Mutational analysis of a minibinder against a bacterial Fur family transcriptional regulator

The target was a bacterial Fur family transcriptional regulator with the sequence: MRSPDELTDLFRSRGLRVTPQRQCIFGVLHDSSVHPTAEAVHADVVAHMPTVSLRTVYQTLNDLADMGELVPLDLGTGSTRFDPTVAPHHHMVCDRCGRVHDLHADVGEVAVPEAERDGFTIFATEIVFRGLCEHCSSAPGDGPGDTRAPAAHIPAAPAHTPTTGDITHG

The starting design was a 76-residue minibinder: GLRLRRTEEGYVYFVDDEGREYYRVRPPEEVIRALMAIYEGARGYSMKQPRELSDEAWDIIEEVHQARLEIRRRLQ

The predicted pose of the binder on its target:
Amino acid sequence: MRSPDELTDLFRSRGLRVTPQRQCIFGVLHDSSVHPTAEAVHADVVAHMPTVSLRTVYQTLNDLADMGELVPLDLGTGSTRFDPTVAPHHHMVCDRCGRVHDLHADVGEVAVPEAERDGFTIFATEIVFRGLCEHCSSAPGDGPGDTRAPAAHIPAAPAHTPTTGDITHG
Amino acid sequence: GLRLRRTEEGYVYFVDDEGREYYRVRPPEEVIRALMAIYEGARGYSMKQPRELSDEAWDIIEEVHQARLEIRRRLQ
């Protein structure tokens, strides 16, 4: 992903408006060492600019992805994550906690056999290694297949029915 | 977590880890697809749908998001 100043120039060259809210989003992504969801980006931006909408965040992330400045990832960990590192690289995913780690090392070439190509034009190869992070592999008694549920207990907040909608079981 | 679920009748609601349900509404289908993309990710939902939404659709999405934040605050 380019610097925030370069992104400002890029957006303007495409006829897109660059508001202070969008510049803040660029800064949050540029400084990020993680693969945030749109909700996580919004939370970080609200800490700087409380009036920013989820719409502004989501549309900015999509515009960045359309320009090739951001990679949307489906790693099976829940919500779509956004990767500001657009140079070819791979990922390692902890199947227990969902931690994602960038792998920039050369892991060799992977080619699709001609008989299995099915007429596809291939633009990219993404390799995802699945396993356990150091923390999860150190935990007693847990297997990889059983770690998809949250490991933490439910917060100590009081249990209550919501007040903003109808909660009835049919 | 707080997960977003939908019914065949077009309702959406949040569910916690204990199966408790919150905030039941029936928005337009395009809004449901956008909400699923935002909260449930790429589980078969397209990133394209939120890009083509009207101001009115985004108002509904924002209202749902505020309800989600309030529910999460209460569950702390």

All structures and outcomes described here were computational predictions rather than experimental measurements.

In the p.Gly41Ser/p.Trp58Arg mutant, predicted binding was far weaker than in the starting design, which remained the reference. Binder Trp58, in helix 3, had rested against target Arg55 and Tyr58, whereas binder Gly41 had only grazed the target's Gly78–Thr80 loop. The mutant could not be placed reliably. Replacing an aromatic ring with a positive charge beside target Arg55 was plausibly harmful, although neither mutation was tested alone.

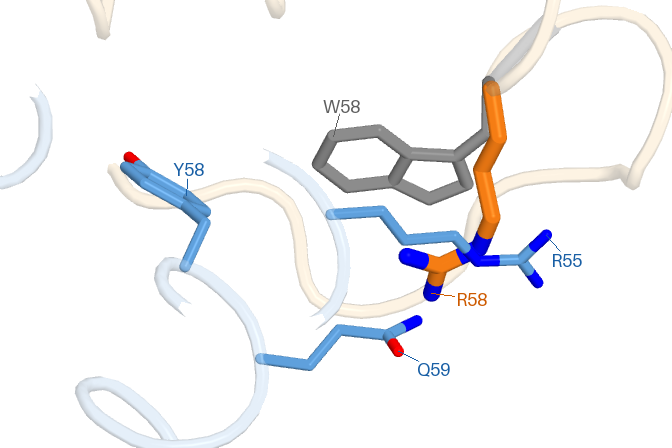
Binder p.Trp58Arg overlaid on the earlier pose, with the old side chain gray, the new one orange, and target Arg55, Tyr58 and Gln59 blue. Throughout, dashed lines are the polar contacts of just the one model drawn; the text follows the consensus of the predictions, so the two can differ.

For p.Tyr39Phe/p.Ala42Gly, the prediction was, in short, little change, and neither mutation was kept. Binder Phe39, in helix 1, preserved the backbone hydrogen bond to target Ser79 and leaned on target Glu39. In a shifted pose, the binder loop carrying Gly42 exchanged a hydrogen bond to target Thr80 for others to Gly76 and Gly78, apparently an even trade.

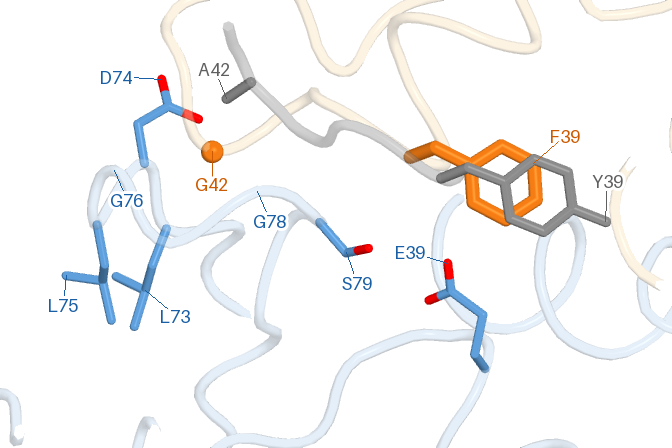
Binder p.Tyr39Phe/p.Ala42Gly with target Glu39, Gly76, Gly78, Ser79 and neighbouring residues.

Once the binder acquired p.Arg5Lys/p.Glu62Asp, the modelled complex was more stable, and this mutant became the reference. Binder position 5, in strand 1, made no lasting contact with either side chain. In helix 3, binder Glu62 had lain against target Ser53 and Leu54, accepting a hydrogen bond from the latter's backbone; Asp62 bonded to the backbones of both Leu54 and Arg55. Target Arg55 also gained a salt bridge with binder Asp59 and a hydrogen bond with the backbone of binder Asp55. The shorter acid may have seated the helix better, though its effect was not isolated.

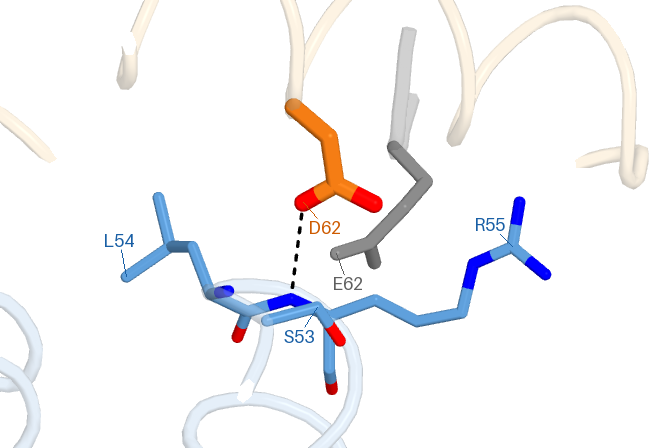
Binder p.Glu62Asp with target Ser53, Leu54 and Arg55.

Evaluation of p.Tyr39Phe/p.Gln49Met returned a large predicted loss, and the reference stood. Binder Tyr39 had contacted target Glu39, while binder Gln49, in helix 2, had hydrogen-bonded to target Tyr58 and Thr80. No dependable pose emerged for the mutant. Methionine cannot reproduce an amide's hydrogen bonds, and Phe39 had been tolerated in another background, so suspicion fell tentatively on position 49.

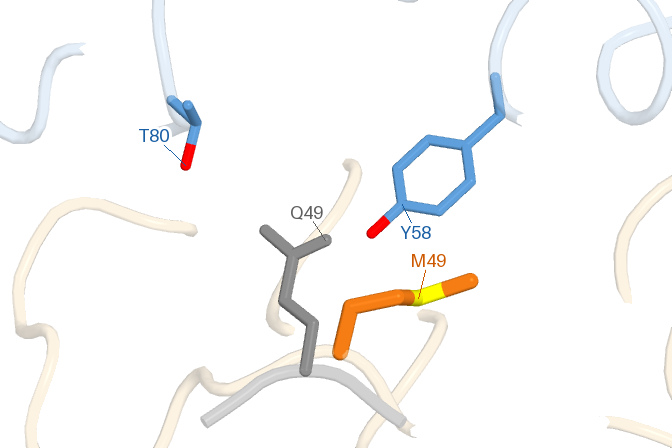
Binder p.Gln49Met overlaid on the earlier pose, with target Tyr58 and Thr80.

The mutant p.Ile61Leu/p.Arg74His was computed to be destabilizing for binding and was discarded. Both mutations lay in binder helix 3: position 61 brushed target Leu54 before and after, and position 74 lost a marginal contact with target Ile154. The pose moved, breaking the bonds from binder Asp55's backbone and Asp59 to target Arg55, and from binder Asp62 to target Leu54. These indirect losses offered the likelier explanation.

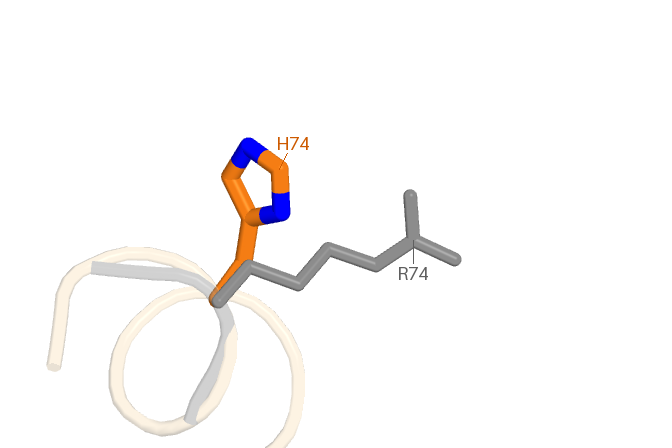
Binder p.Arg74His, with the old binder overlaid on the new pose.

With p.Leu75Glu, predicted affinity was lowered relative to the reference, which was retained. Binder Leu75, at the end of helix 3, had scarcely reached target Ile154, and the glutamate found no stable partner. Target Arg55 again lost its bonds to binder Asp59 and the Asp55 backbone, suggesting that a peripheral mutation could unsettle the helix elsewhere.

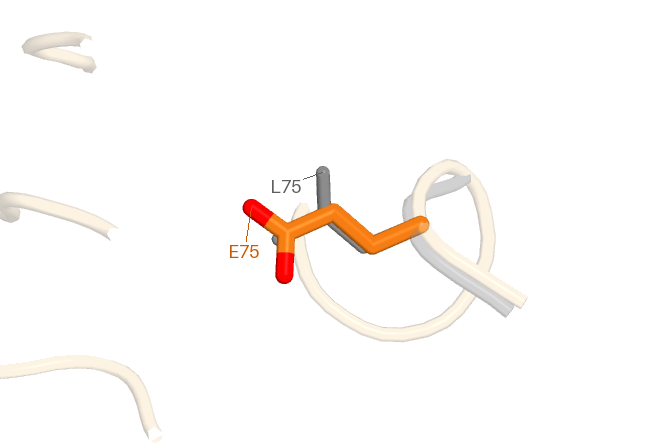
Binder p.Leu75Glu, with the old binder overlaid on the new pose.

In the p.His65Ser mutant, modelled binding was about as strong as in the reference, and histidine was kept. Binder His65, in helix 3, had touched target Glu39, His42 and Leu54 and hydrogen-bonded to His42; serine reached only Leu54. New contacts may have compensated, as binder Arg51, Trp58 and Leu69 engaged target Asn62, Leu54 and Val46, respectively.

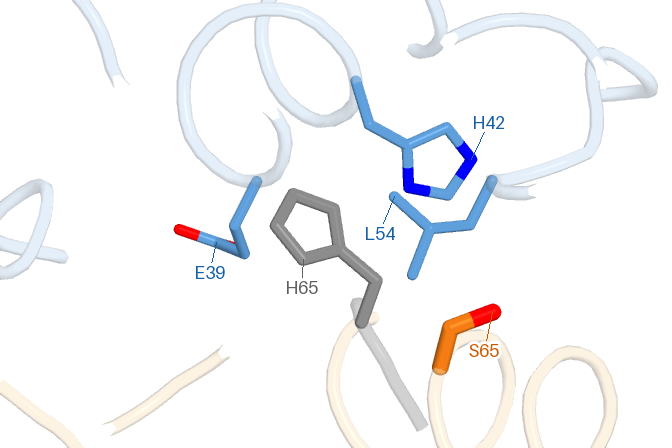
Binder p.His65Ser with target Glu39, His42 and Leu54.

For p.Pro50Phe, the prediction was, in brief, better binding, and the mutant became the reference. Binder Pro50, in helix 2, had no persistent contact in the preceding reference, whereas phenylalanine settled against target Tyr58 as the pose adjusted. The aromatic ring probably buried more of this tyrosine, and removing proline may also have steadied the helix.

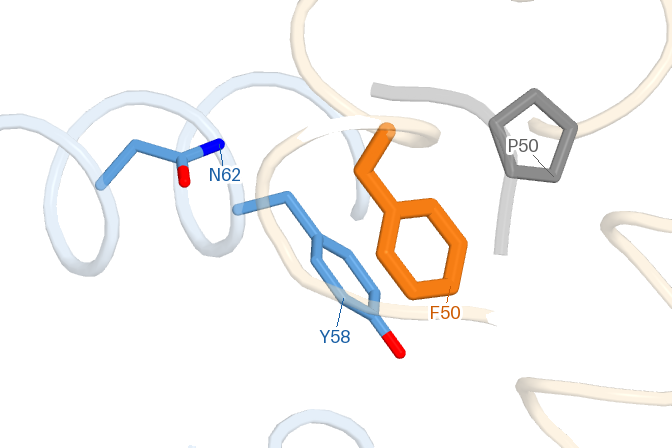
Binder p.Pro50Phe with target Tyr58 and Asn62, the old binder overlaid on the new pose.

When the binder acquired p.Ile71Phe, the complex was expected to be about as stable as before, and the mutation was not adopted. Neither side chain at this helix 3 position engaged the target consistently, so the added ring presumably had nothing to contribute.

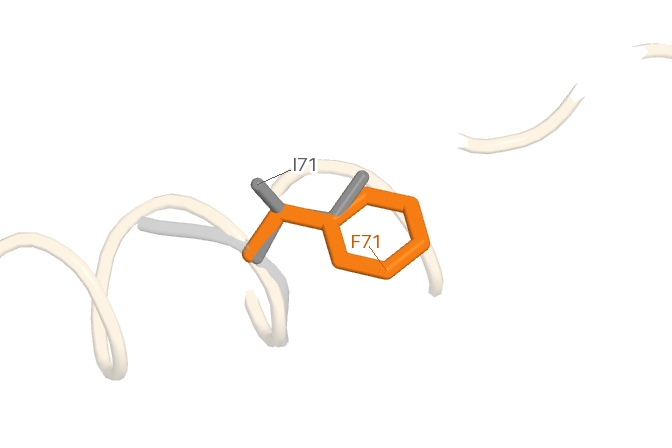
Binder p.Ile71Phe, with the old binder overlaid on the new pose.

Assessment of p.Asp16His/p.Met47Ala gave a large computed loss, leaving the reference unchanged. Binder position 16, in strand 2, stayed out of the interface. Binder Met47, in helix 2, had nestled among target Tyr58, Leu61, Asn62, Pro72 and Phe82, but alanine merely skimmed Asn62, and the binder docked differently. Vacating this largely hydrophobic patch was the probable cause, although the mutations were not separated.

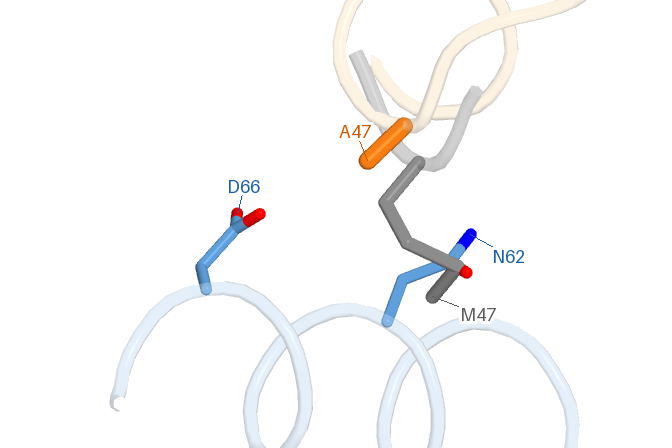
Binder p.Met47Ala with target Asn62 and Asp66, the old binder overlaid on the new pose.

The mutant p.Asp62Trp/p.Gln76Asn was predicted to be strongly destabilizing for binding and was rejected. Binder Asp62 had hydrogen-bonded to the backbones of target Leu54 and Arg55 and paired with the latter's charge, while the binder's terminal Gln76 had no regular partner. The mutant yielded no trustworthy pose. A bulky indole presumably could not replace a small carboxylate at the start of this target helix, though the second mutation may have contributed.

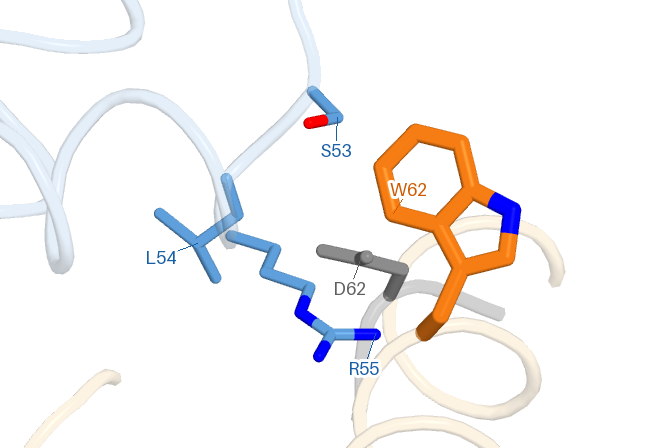
Binder p.Asp62Trp with target Ser53, Leu54 and Arg55.

With p.Ala37Val, computed affinity fell far below that of the reference, and alanine was retained. The backbone of binder Ala37, in helix 1, had hydrogen-bonded to target Ser79, which valine only grazed. Binder Met47 also lost target Pro72, while binder Arg43 gained a salt bridge to target Asp74. The branched side chain, less suited to helices, may have disturbed the fit against the target loop.

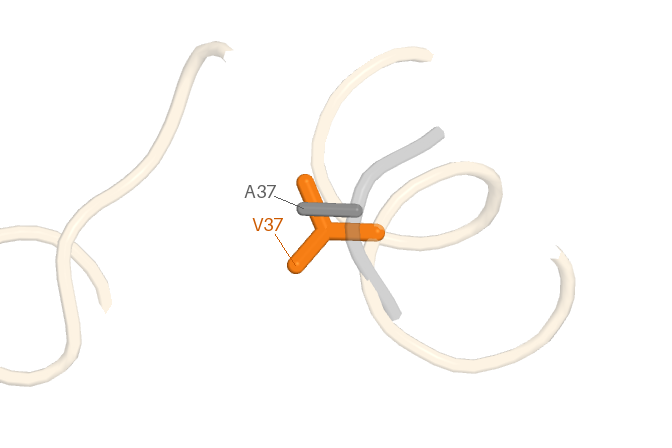
The old and new side chains of binder p.Ala37Val.

In the p.Glu40Asn/p.Arg51Phe mutant, predicted binding was much weaker than in the reference, and both mutations were dropped. Binder position 40, in helix 1, remained at the fringe of target Gly78 and Ser79. In helix 2, binder Arg51 had formed a salt bridge with target Asp66; phenylalanine instead lay against target Tyr58, Gln59 and Asn62, and binder Met47 again left target Pro72. The new packing was perhaps a poor substitute for the charge pair, but the loss could not be assigned to one mutation.

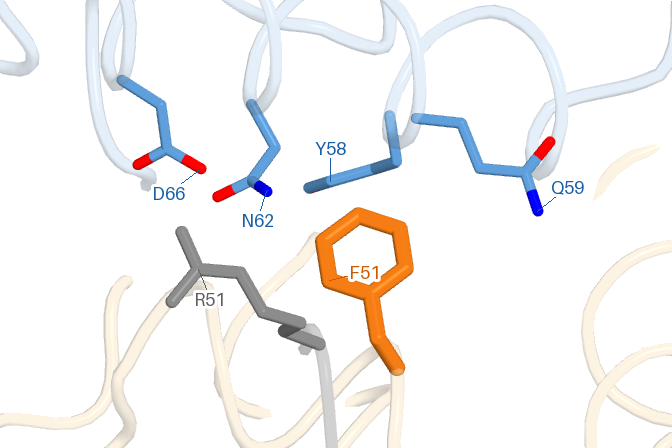
Binder p.Arg51Phe with target Tyr58, Gln59, Asn62 and Asp66.

For p.Tyr23Phe, the prediction amounted to essentially no change, and the reference stood. This binder loop position lacked a steady target contact with or without its hydroxyl group, consistent with a neutral result despite some movement of the pose.

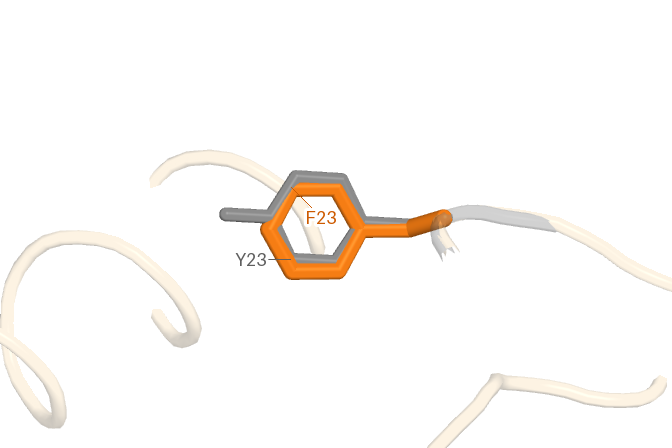
Binder p.Tyr23Phe, with the old binder overlaid on the new pose.

After the binder acquired p.Ser46Pro/p.Met47Leu, the modelled complex was more stable, and both mutations were carried forward. Binder Leu47 kept methionine's contacts with target Tyr58, Leu61, Asn62, Pro72 and Phe82, and its backbone added a hydrogen bond to Asn62. Binder Arg51 gained a salt bridge with target Asp63. Neither serine nor proline at binder position 46 engaged the target, but proline may have stiffened the loop entering helix 2, so either mutation could have helped.

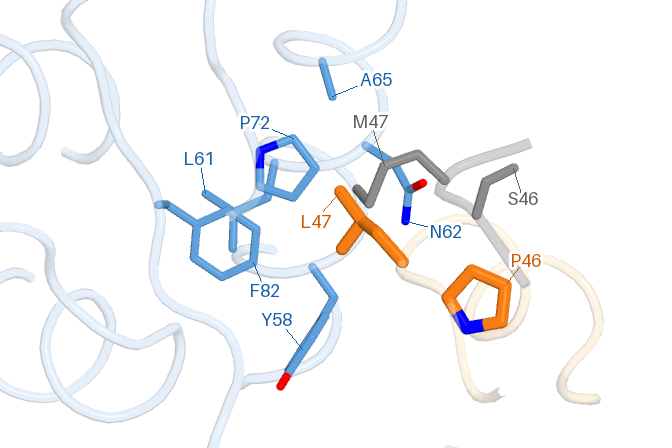
Binder p.Ser46Pro/p.Met47Leu with target Tyr58, Leu61, Asn62, Ala65, Pro72 and Phe82.

The best design overall thus carried p.Arg5Lys/p.Ser46Pro/p.Met47Leu/p.Pro50Phe/p.Glu62Asp and was predicted to bind far better than the starting design, with a confidently modelled interface. Its sequence was: GLRLKRTEEGYVYFVDDEGREYYRVRPPEEVIRALMAIYEGARGYPLKQFRELSDEAWDIIDEVHQARLEIRRRLQ

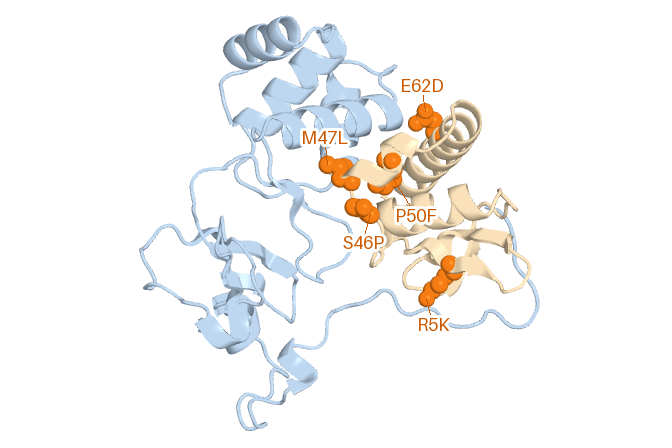
The final complex, with the target pale blue, the binder pale orange and side chains differing from the start as orange spheres.

Taken together, the predictions favored a hydrophobic centre flanked by complementary charges. Binder Ile38, Leu47, Phe50 and Trp58 surrounded target Tyr58, with aromatic rings suiting positions 50 and 58 and a sizeable aliphatic side chain at 47 extending to target Leu61, Pro72 and Phe82. A short acid at binder position 62 met the backbones of target Leu54 and Arg55, and binder Asp55 paired with that arginine. Basic residues faced the target's acids: binder Lys48 and Arg51 at Asp66, Arg51 also at Asp63, and binder Arg68 and Arg72 at Glu39. The backbone of binder helix 1 held target Ser79.

The predictions disfavored valine at binder position 37 and glutamate at 75. On the less direct evidence of double mutants, they also argued against shrinking residue 47, placing a bulky ring at 62, or giving up the binder's Trp58 ring, Gln49 amide or Arg51 charge. The mutations tried at binder positions 23, 65 and 71 were tolerated but brought no predicted benefit.